Interviewer: On one strand of this target, a bare tryptophan faces outward, with loops and helices around it. What does a binder do with a residue like that? The target is the bacterial ribosomal silencing factor RsfS, and the binder is a nanobody, numbered straight along its chain.
Target sequence: MIGQHFDHFGSDAMVQTSPGSTVNDKMTDRTLSPKPVIRSSRDLARFCARSAAEKKCTDIIAIEISAIDGAPADWFVIATCASEQQIRAVAEYIEQQTASASVPAPRTEGWEALQWVILDYFDVVVHLMRVEARSFYKLESLWGDGLFFMLSADGRLIRQRHSH
Starting nanobody: QVQLVESGGGLVQAGGSLRLSCAASGSISSFIWLGWYRQAPGKQRELVAAIIPRDSTYYADSVKGRFTLSRDNAKNTVYLQMNSLKPEDTAVYYCNVGESEPYWGQGTQVTVSS

Predicted structure:
């Protein structure tokens, strides 16, 4: 009973339709939606942002920084988590989801304190932050010349018009 | 709780150099944020330089090209090399590292005479 329909995540067995059944079967919510094909750093940034949103992170942004001189990556994805428990759960979920999409495992930092966890996928760096850490460090303001994107309800990256 | 001790401040003439050190009580290799801030009398504390994820460095525009941030993980120490100092660099300089909470040292005074 998760999500929109009874789709099920794909590691579980799926019920096959019988021959001659018409109904065809809508996949239930328990069946996983197809994983996106990740062909670019933008696709990976979007995938990570969506995964954070699925685990209820807030204030999710993606910043394209590849054009900034000296930038450490192509993208930062920054999300706010409400608790240490949520940070751990979201970081583990993102790692599981990216592994399922054949993305190499990230390097990670911040696991001891669980106030700011980093998943470093080389071209994309994911920052999971408690609200206190996010407001203190203001990481996104250091990259204010980047291109800022919000995540839409349907999982697309939507450019913010006021970013400079 | 991590403790930080800044040192290396002092009085120097304009155009001179100082090297600030920030010694941490624990390993700095796991810190996500290693930064230097400064606060001049009557002003708000401002970020001067930081080592950020991927060991990239950020410098405030006012210090770019003059200040260099580095770290020595074996000594658990962060350095700020300050060259071509100007009177407007006069401030108390604080290091700050990010782990579970921001930790602040007590600061070191830098005074640049004209």
């Amino acid at each position: 009973m998760i999500g929109q329909h009874f789709d099920h995540f794909g590691s579980d067995a799926m019920v096959q339709t019988s021959p001659g059944s018409t109904v065809n079967d809508k996949m239930t919510d328990r069946t996983l939606s197809p994983k996106p094909v990740i062909r670019s750093s933008r696709d990976l940034a979007r995938f990570c942002a969506r995964s954070a949103a699925e685990k209820k992170c807030t204030d999710i942004i993606a910043i394209e920084i590849s054009a900034i001189d000296g930038a450490p990556a192509d993208w930062f994805v920054i999300a706010t988590c409400a608790s240490e428990q949520q940070i751990r759960a979201v970081a583990e979920y993102i790692e599981q989801q990216t592994a399922s999409a054949s993305v190499p495992a990230p390097r990670t930092e911040g696991w001891e304190a669980l106030q700011w966890v980093i998943l470093d996928y080389f071209d994309v760096v994911v920052h999971l932050m408690r609200v206190e850490a996010r407001s203190f460090y203001k990481l996104e303001s250091l990259w204010g010349d980047g291109l800022f994107f919000m995540l839409s309800a349907d999982g697309r990256l939507i450019r913010q018009r006021h970013s400079h | 709780q991590v403790q930080l001790v800044e040192s290396g401040g002092g009085l120097v003439q304009a155009g001179g150099s100082l090297r600030l050190s920030c010694a941490a009580s624990g390993s700095i290799s796991s810190f996500i944020w290693l930064g230097w801030y400064r606060q001049a009398p009557g002003k708000q504390r401002e970020l001067v330089a930081a080592i950020i994820p991927r060991d990239s460095t950020y410098y405030a525009d006012s210090v770019k090209g003059r200040f260099t941030l580095s770290r020595d993980n074996a000594k658990n120490t962060v350095y700020l090399q300050m060259n071509s100092l100007k009177p407007e660099d006069t401030a108390v300089y604080y290091c700050n590292v990010g782990e579970s909470e921001p930790y602040w040292g007590q600061g070191t005074q830098v005074t640049v005479s004209s």

Designer: It covers it with greasy side chains. That tryptophan is the target's W116, and the nanobody's I32 and W33, both in CDR1, pack on it. W33 also reaches the target's Y137 and L142. In CDR2, the binder's R54 forms a salt bridge with the target's D120, and its side chain hydrogen-bonds to the backbone of P72 and F122. Nearby, P53 lies on the target's I118 and H127, while N96 and P102 in CDR3 touch its F136. All of this is computed: a structure prediction model supplies the poses, and its score for each variant's interface is the only evidence of better or worse binding. Nothing here is measured.

Interviewer: The first round combines I32L, I52L, R54Y and E99M. What is being replaced?

Designer: I32 packs on the target's W116 and I118, and I52 on its W143. R54 holds D120 and the two backbone positions, while E99 only grazes the target. The four substitutions together are predicted to weaken binding severely, so the starting design stays the working design. L32 now meets the target's E109 and I118 but loses W116. L52 keeps W143, and M99 gains W116 and I118. Y54 still touches D120 and F122, without the salt bridge. Losing that charge pairing is a likely contributor, though the round can't separate the four.

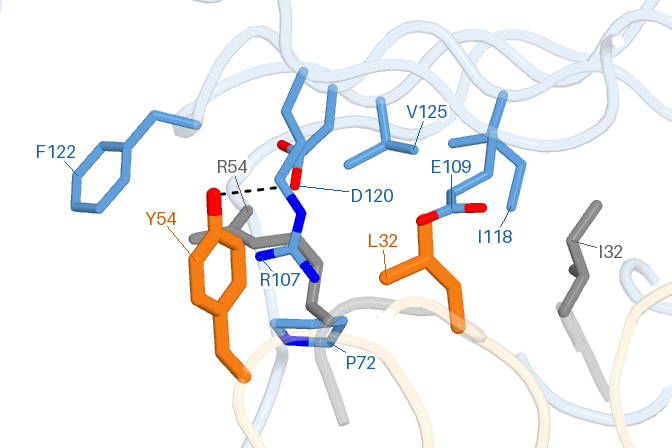
Close-up of R54Y and I32L, with the old side chains in gray, the new ones in orange and the target's P72, R107, E109, I118, D120, F122 and V125 in blue. The close-ups each come from a single predicted structure, whose polar contacts are dashed; some don't hold up in repeat predictions, and the text doesn't count them.

Interviewer: Next come I32W, P53S, R54N and G98I. The first puts a large aromatic ring where I32 covers W116, and R54N gives up a charge. What about the other two?

Designer: P53 packs on the target's I118 and H127, and G98 makes only slight contact with its Y137. The modelled interface deteriorates drastically, and the working design is unchanged. The model offers no trustworthy placement for the new side chains, so there are no new contacts to read. Asparagine is neutral and can't replace arginine's salt bridge to D120, which may be part of the loss, but no single substitution can be blamed.

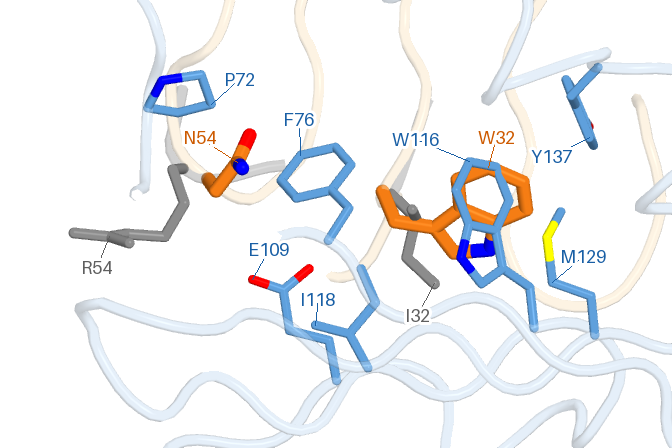
R54N and I32W laid onto the earlier design's pose, near the target's P72, F76, E109, W116, I118, M129 and Y137.

Interviewer: Then a single substitution, Y58V. What does that tyrosine do?

Designer: Y58, in CDR2, packs on the target's L142. With valine there, the variant comes out behind in the prediction, and Y58 is kept. V58 touches the target's W143 instead of L142, and the neighboring P53 loses H127. Valine is much smaller than tyrosine, so it probably covers less of this patch.

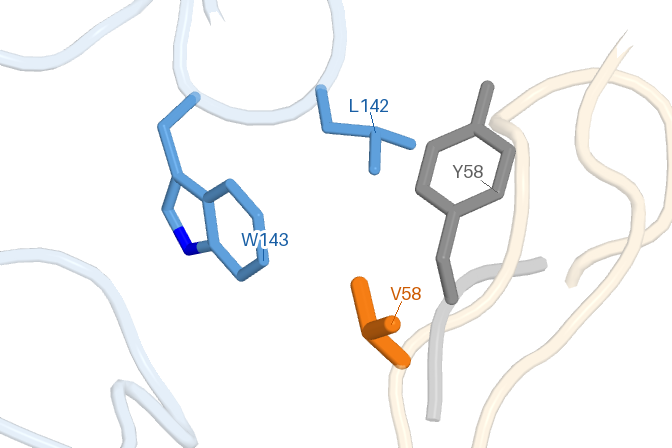
Close-up of Y58V beside the target's L142 and W143.

Interviewer: S56R puts a long, charged side chain where a small one sits. What is around S56?

Designer: S56 packs on the target's P72, in a loop. The predicted effect is strongly negative, and the serine stays. The model can't place the arginine reliably, so the cause remains open. A plausible reading is that there is too little room for so bulky a side chain.

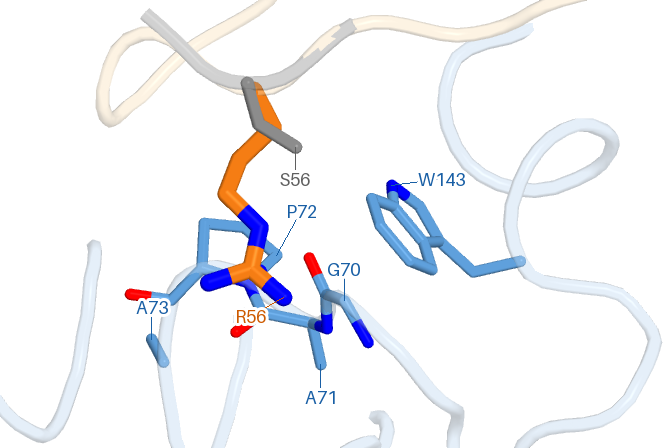
S56R laid onto the earlier design's pose, near the target's G70, A71, P72, A73 and W143.

Interviewer: The next round joins S56A, Y58N, S100D and P102S. Which contacts are at stake?

Designer: S56 touches the target's P72, Y58 its L142, S100 its Q115 and P102 its F136. Together the substitutions are predicted to weaken binding by a wide margin, and none is carried forward. Again the pose is too uncertain to give new contacts. Y58N swaps an aromatic ring for a small polar group facing a leucine, which probably hurts, but the other three may matter as much.

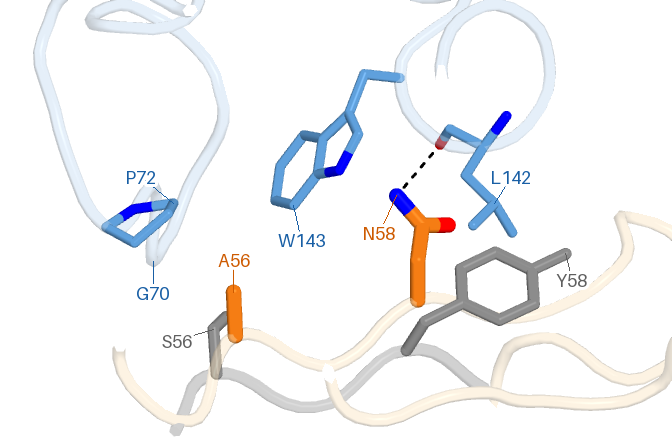
Close-up of S56A and Y58N, with the target's G70, P72, L142 and W143.

Interviewer: G98I now stands alone. Glycine has no side chain, so is there anything to lose?

Designer: Very little: G98 only brushes the target's Y137. Even so, the substitution comes out behind in the prediction, and G98 remains. I98 packs on the target's W116 and Y137, and the binder's N96 gains a hydrogen bond to Y137. Those contacts look favorable, so they don't explain the result.

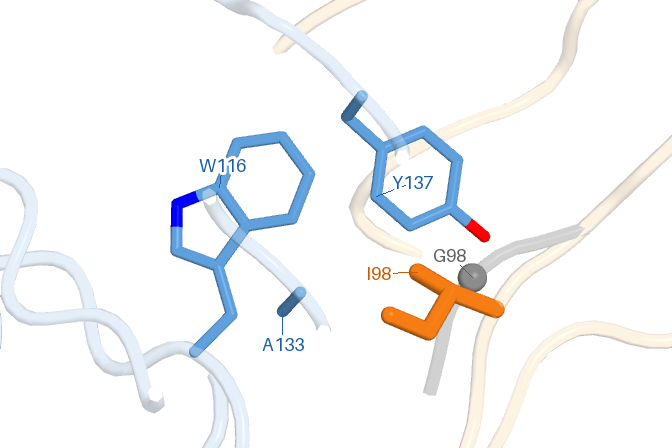
Close-up of G98I near the target's W116, A133 and Y137.

Interviewer: W33L, I52K, R54G and S100A arrive together. That touches both CDR1 and CDR2 quite deeply, doesn't it?

Designer: It does. W33 spans the target's W116, Y137 and L142, I52 packs on W143, R54 holds D120, and S100 touches Q115. The modelled interface deteriorates clearly, so the working design stands. The binder also shifts to a different pose. L33 keeps only L142, while K52 forms a salt bridge with the target's D145 and packs on I68, L142 and W143. G54 has just a backbone-to-backbone hydrogen bond with D69, and A100 packs on E109, W116 and I118. The new salt bridge evidently doesn't make up for everything lost, though the shifted pose prevents a finer accounting.

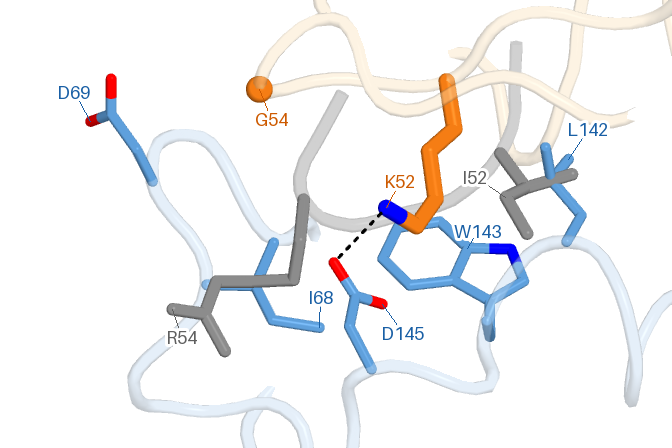
R54G and I52K, with the old binder laid onto the new pose, near the target's I68, D69, L142, W143 and D145.

Interviewer: Another group: F31Y, S56A, G98I and E99A. Do F31 and E99 do much?

Designer: Not directly. F31 has no steady contact with the target, and E99 only skims A113, Q115 and Y137. S56 packs on P72, and G98 lies lightly against Y137. The predicted effect is heavily negative, and all four original residues stay. No dependable contacts come with the variant. G98I is already unfavorable alone, so it may contribute here, but the shares of the others are unknown.

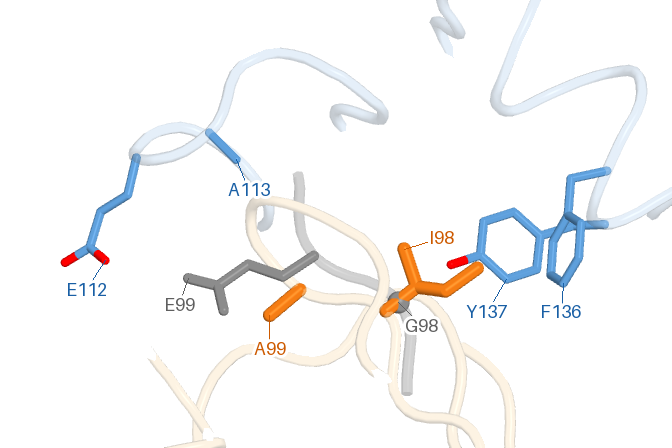
E99A and G98I laid onto the earlier design's pose, near the target's E112, A113, F136 and Y137.

Interviewer: P53D, R54S, Y58N and V97A come next. What would they disturb?

Designer: P53 covers the target's I118 and H127, R54 pairs with D120, Y58 packs on L142, and V97 barely meets Y137. This combination is predicted to weaken binding greatly, and the working design doesn't change. The variant's pose is unreliable. One likely problem is charge: the round removes a positive side chain facing D120 and adds a negative one next door.

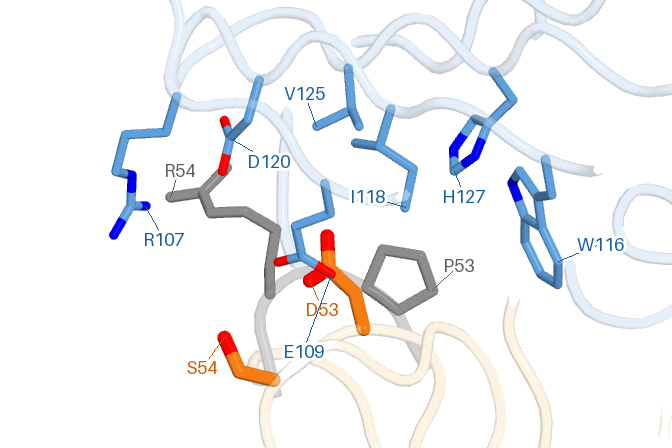
R54S and P53D laid onto the earlier design's pose, near the target's R107, E109, W116, I118, D120, V125 and H127.

Interviewer: Back to position 98, with G98A. Does one methyl group matter beside Y137?

Designer: Hardly: the modelled interface holds level, and the glycine is kept. A98 touches the target's Y137 as lightly as G98 does. So small an addition probably changes too little to register.

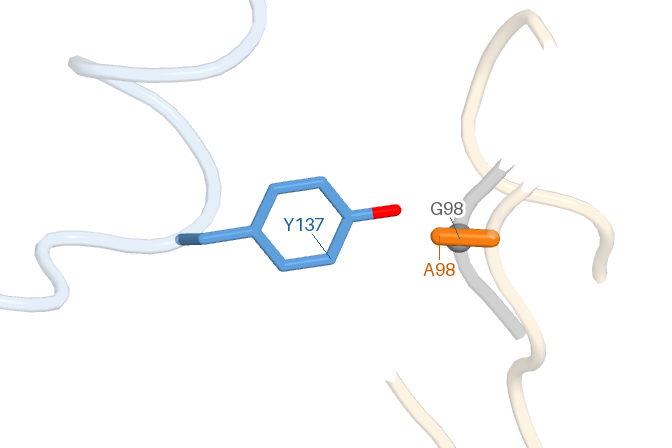
Close-up of G98A beside the target's Y137.

Interviewer: Now F31Y, P53I, G98L and P102S together. Two of them put larger greasy side chains at the interface. What do the old residues touch?

Designer: P53 packs on the target's I118 and H127, G98 grazes Y137, P102 packs on F136, and F31 has no steady contact. This variant comes out ahead in the prediction, and all four substitutions enter the working design. I53 now packs on the target's P72, I118, D120 and V125, and L98 on W116 and Y137. S102 merely brushes Y137, and Y31 still has no steady contact. The added greasy contact from I53 and L98 may account for the gain, but the round doesn't isolate either one.

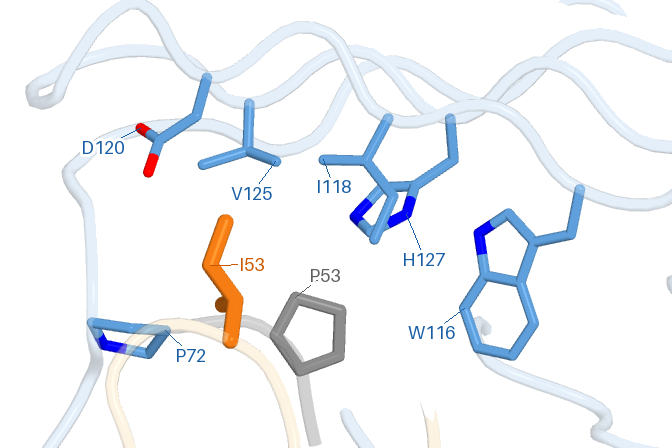
Close-up of P53I near the target's P72, W116, I118, D120, V125 and H127.

Interviewer: With that design as the base, R54Y is tried alone. What does R54 still hold?

Designer: It keeps its salt bridge with the target's D120, its side-chain hydrogen bonds to the backbone of P72 and F122, and its packing on F122. Tyrosine is predicted to weaken binding severely, so R54 stays. Y54 packs on the target's R107, E109 and D120, and I52 gains W116, while I53 loses P72. Tyrosine carries no positive charge to pair with D120, which probably explains much of the drop.

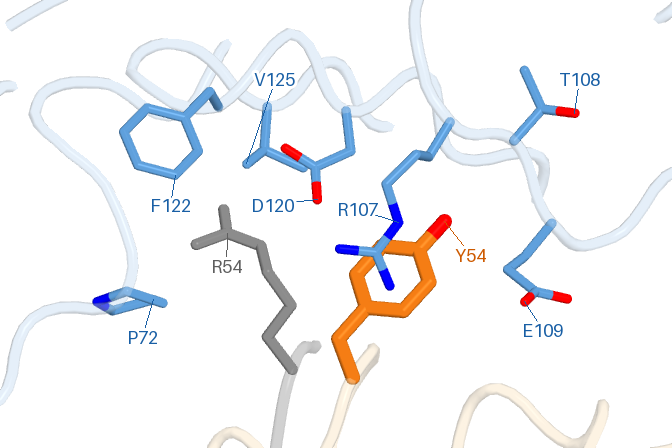
Close-up of R54Y near the target's P72, R107, T108, E109, D120, F122 and V125.

Interviewer: And Y58I, another greasy replacement for the tyrosine on L142?

Designer: Y58 packs on that leucine alone. The predicted effect is neutral, so the tyrosine is retained. I58 packs on the target's L142 and W143, and I53 picks up F76. Isoleucine is bulkier than valine and keeps L142 covered, which may be why it holds level where valine falls short.

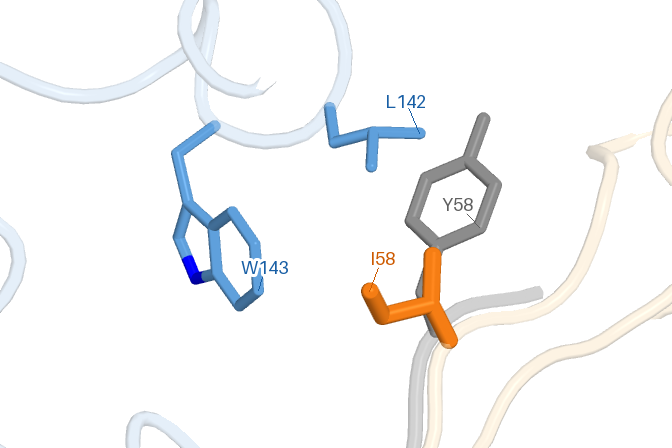
Close-up of Y58I beside the target's L142 and W143.

Interviewer: N96E adds a negative charge in CDR3. What is N96 doing at this point?

Designer: It touches the target's F136 and Y137 only lightly. With glutamate the modelled interface improves, and N96E joins the working design. E96 packs on Y137 and hydrogen-bonds to it. That firmer polar contact is the likely source of the gain.

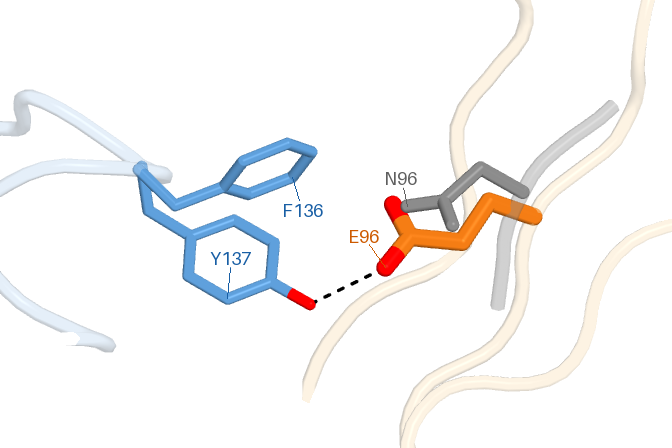
Close-up of N96E near the target's F136 and Y137.

Interviewer: What about E101Y, further along the same loop?

Designer: E101 has no steady contact with the target. Its replacement by tyrosine is predicted to strengthen binding, and the substitution is adopted. Y101 packs on the target's E112 and A113, and the side chain of the neighboring S100 now hydrogen-bonds to the backbone of G110, E112 and A113. I53 loses I118. An aromatic ring offers more surface for packing than an idle glutamate, which probably helps here.

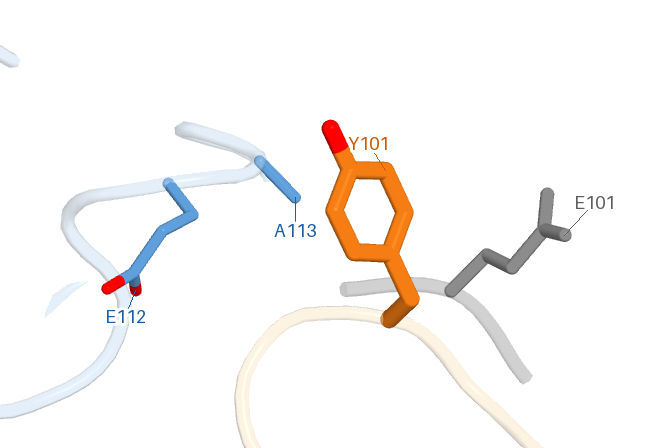
Close-up of E101Y beside the target's E112 and A113.

Interviewer: Which design finishes best, and how far has it come?

Designer: The last one, carrying F31Y, P53I, N96E, G98L, E101Y and P102S. Its predicted binding is far stronger than the starting design's, and the model is confident of its interface. Whether it binds in reality is unknown.
Final nanobody: QVQLVESGGGLVQAGGSLRLSCAASGSISSYIWLGWYRQAPGKQRELVAAIIIRDSTYYADSVKGRFTLSRDNAKNTVYLQMNSLKPEDTAVYYCEVLESYSYWGQGTQVTVSS

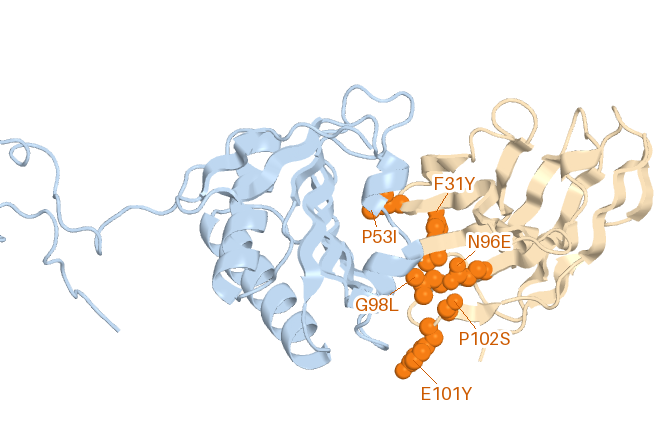
The whole final complex, with the target in pale blue, the nanobody in pale orange and the side chains that differ from the start as orange spheres.

Interviewer: So what does this target want from a binder?

Designer: The predictions favor a positive charge facing the target's D120. Arginine at 54 also reaches the backbone of P72 and F122, and every variant without it falls behind, though only R54Y tests that alone. Around W116, Y137 and L142 they favor broad greasy and aromatic cover, as W33 gives; the rounds that alter I32 or W33 all lose, but always in company.

At 58, a side chain large enough to cover L142 suits: tyrosine or isoleucine, not valine. Position 56, by P72, seems to want something small, since arginine fails there; alanine appears only in losing groups, so it remains unsettled. Isoleucine at 53 and leucine at 98 belong to a winning group, without separate proof. Isoleucine at 98 is unfavorable in the original setting, so greasiness alone is no guarantee there.

In CDR3, glutamate at 96 suits Y137, and tyrosine at 101 suits the loop at E112 and A113, with S100 holding that loop's backbone. The thing to avoid above all is giving up the charge at D120 for extra packing elsewhere.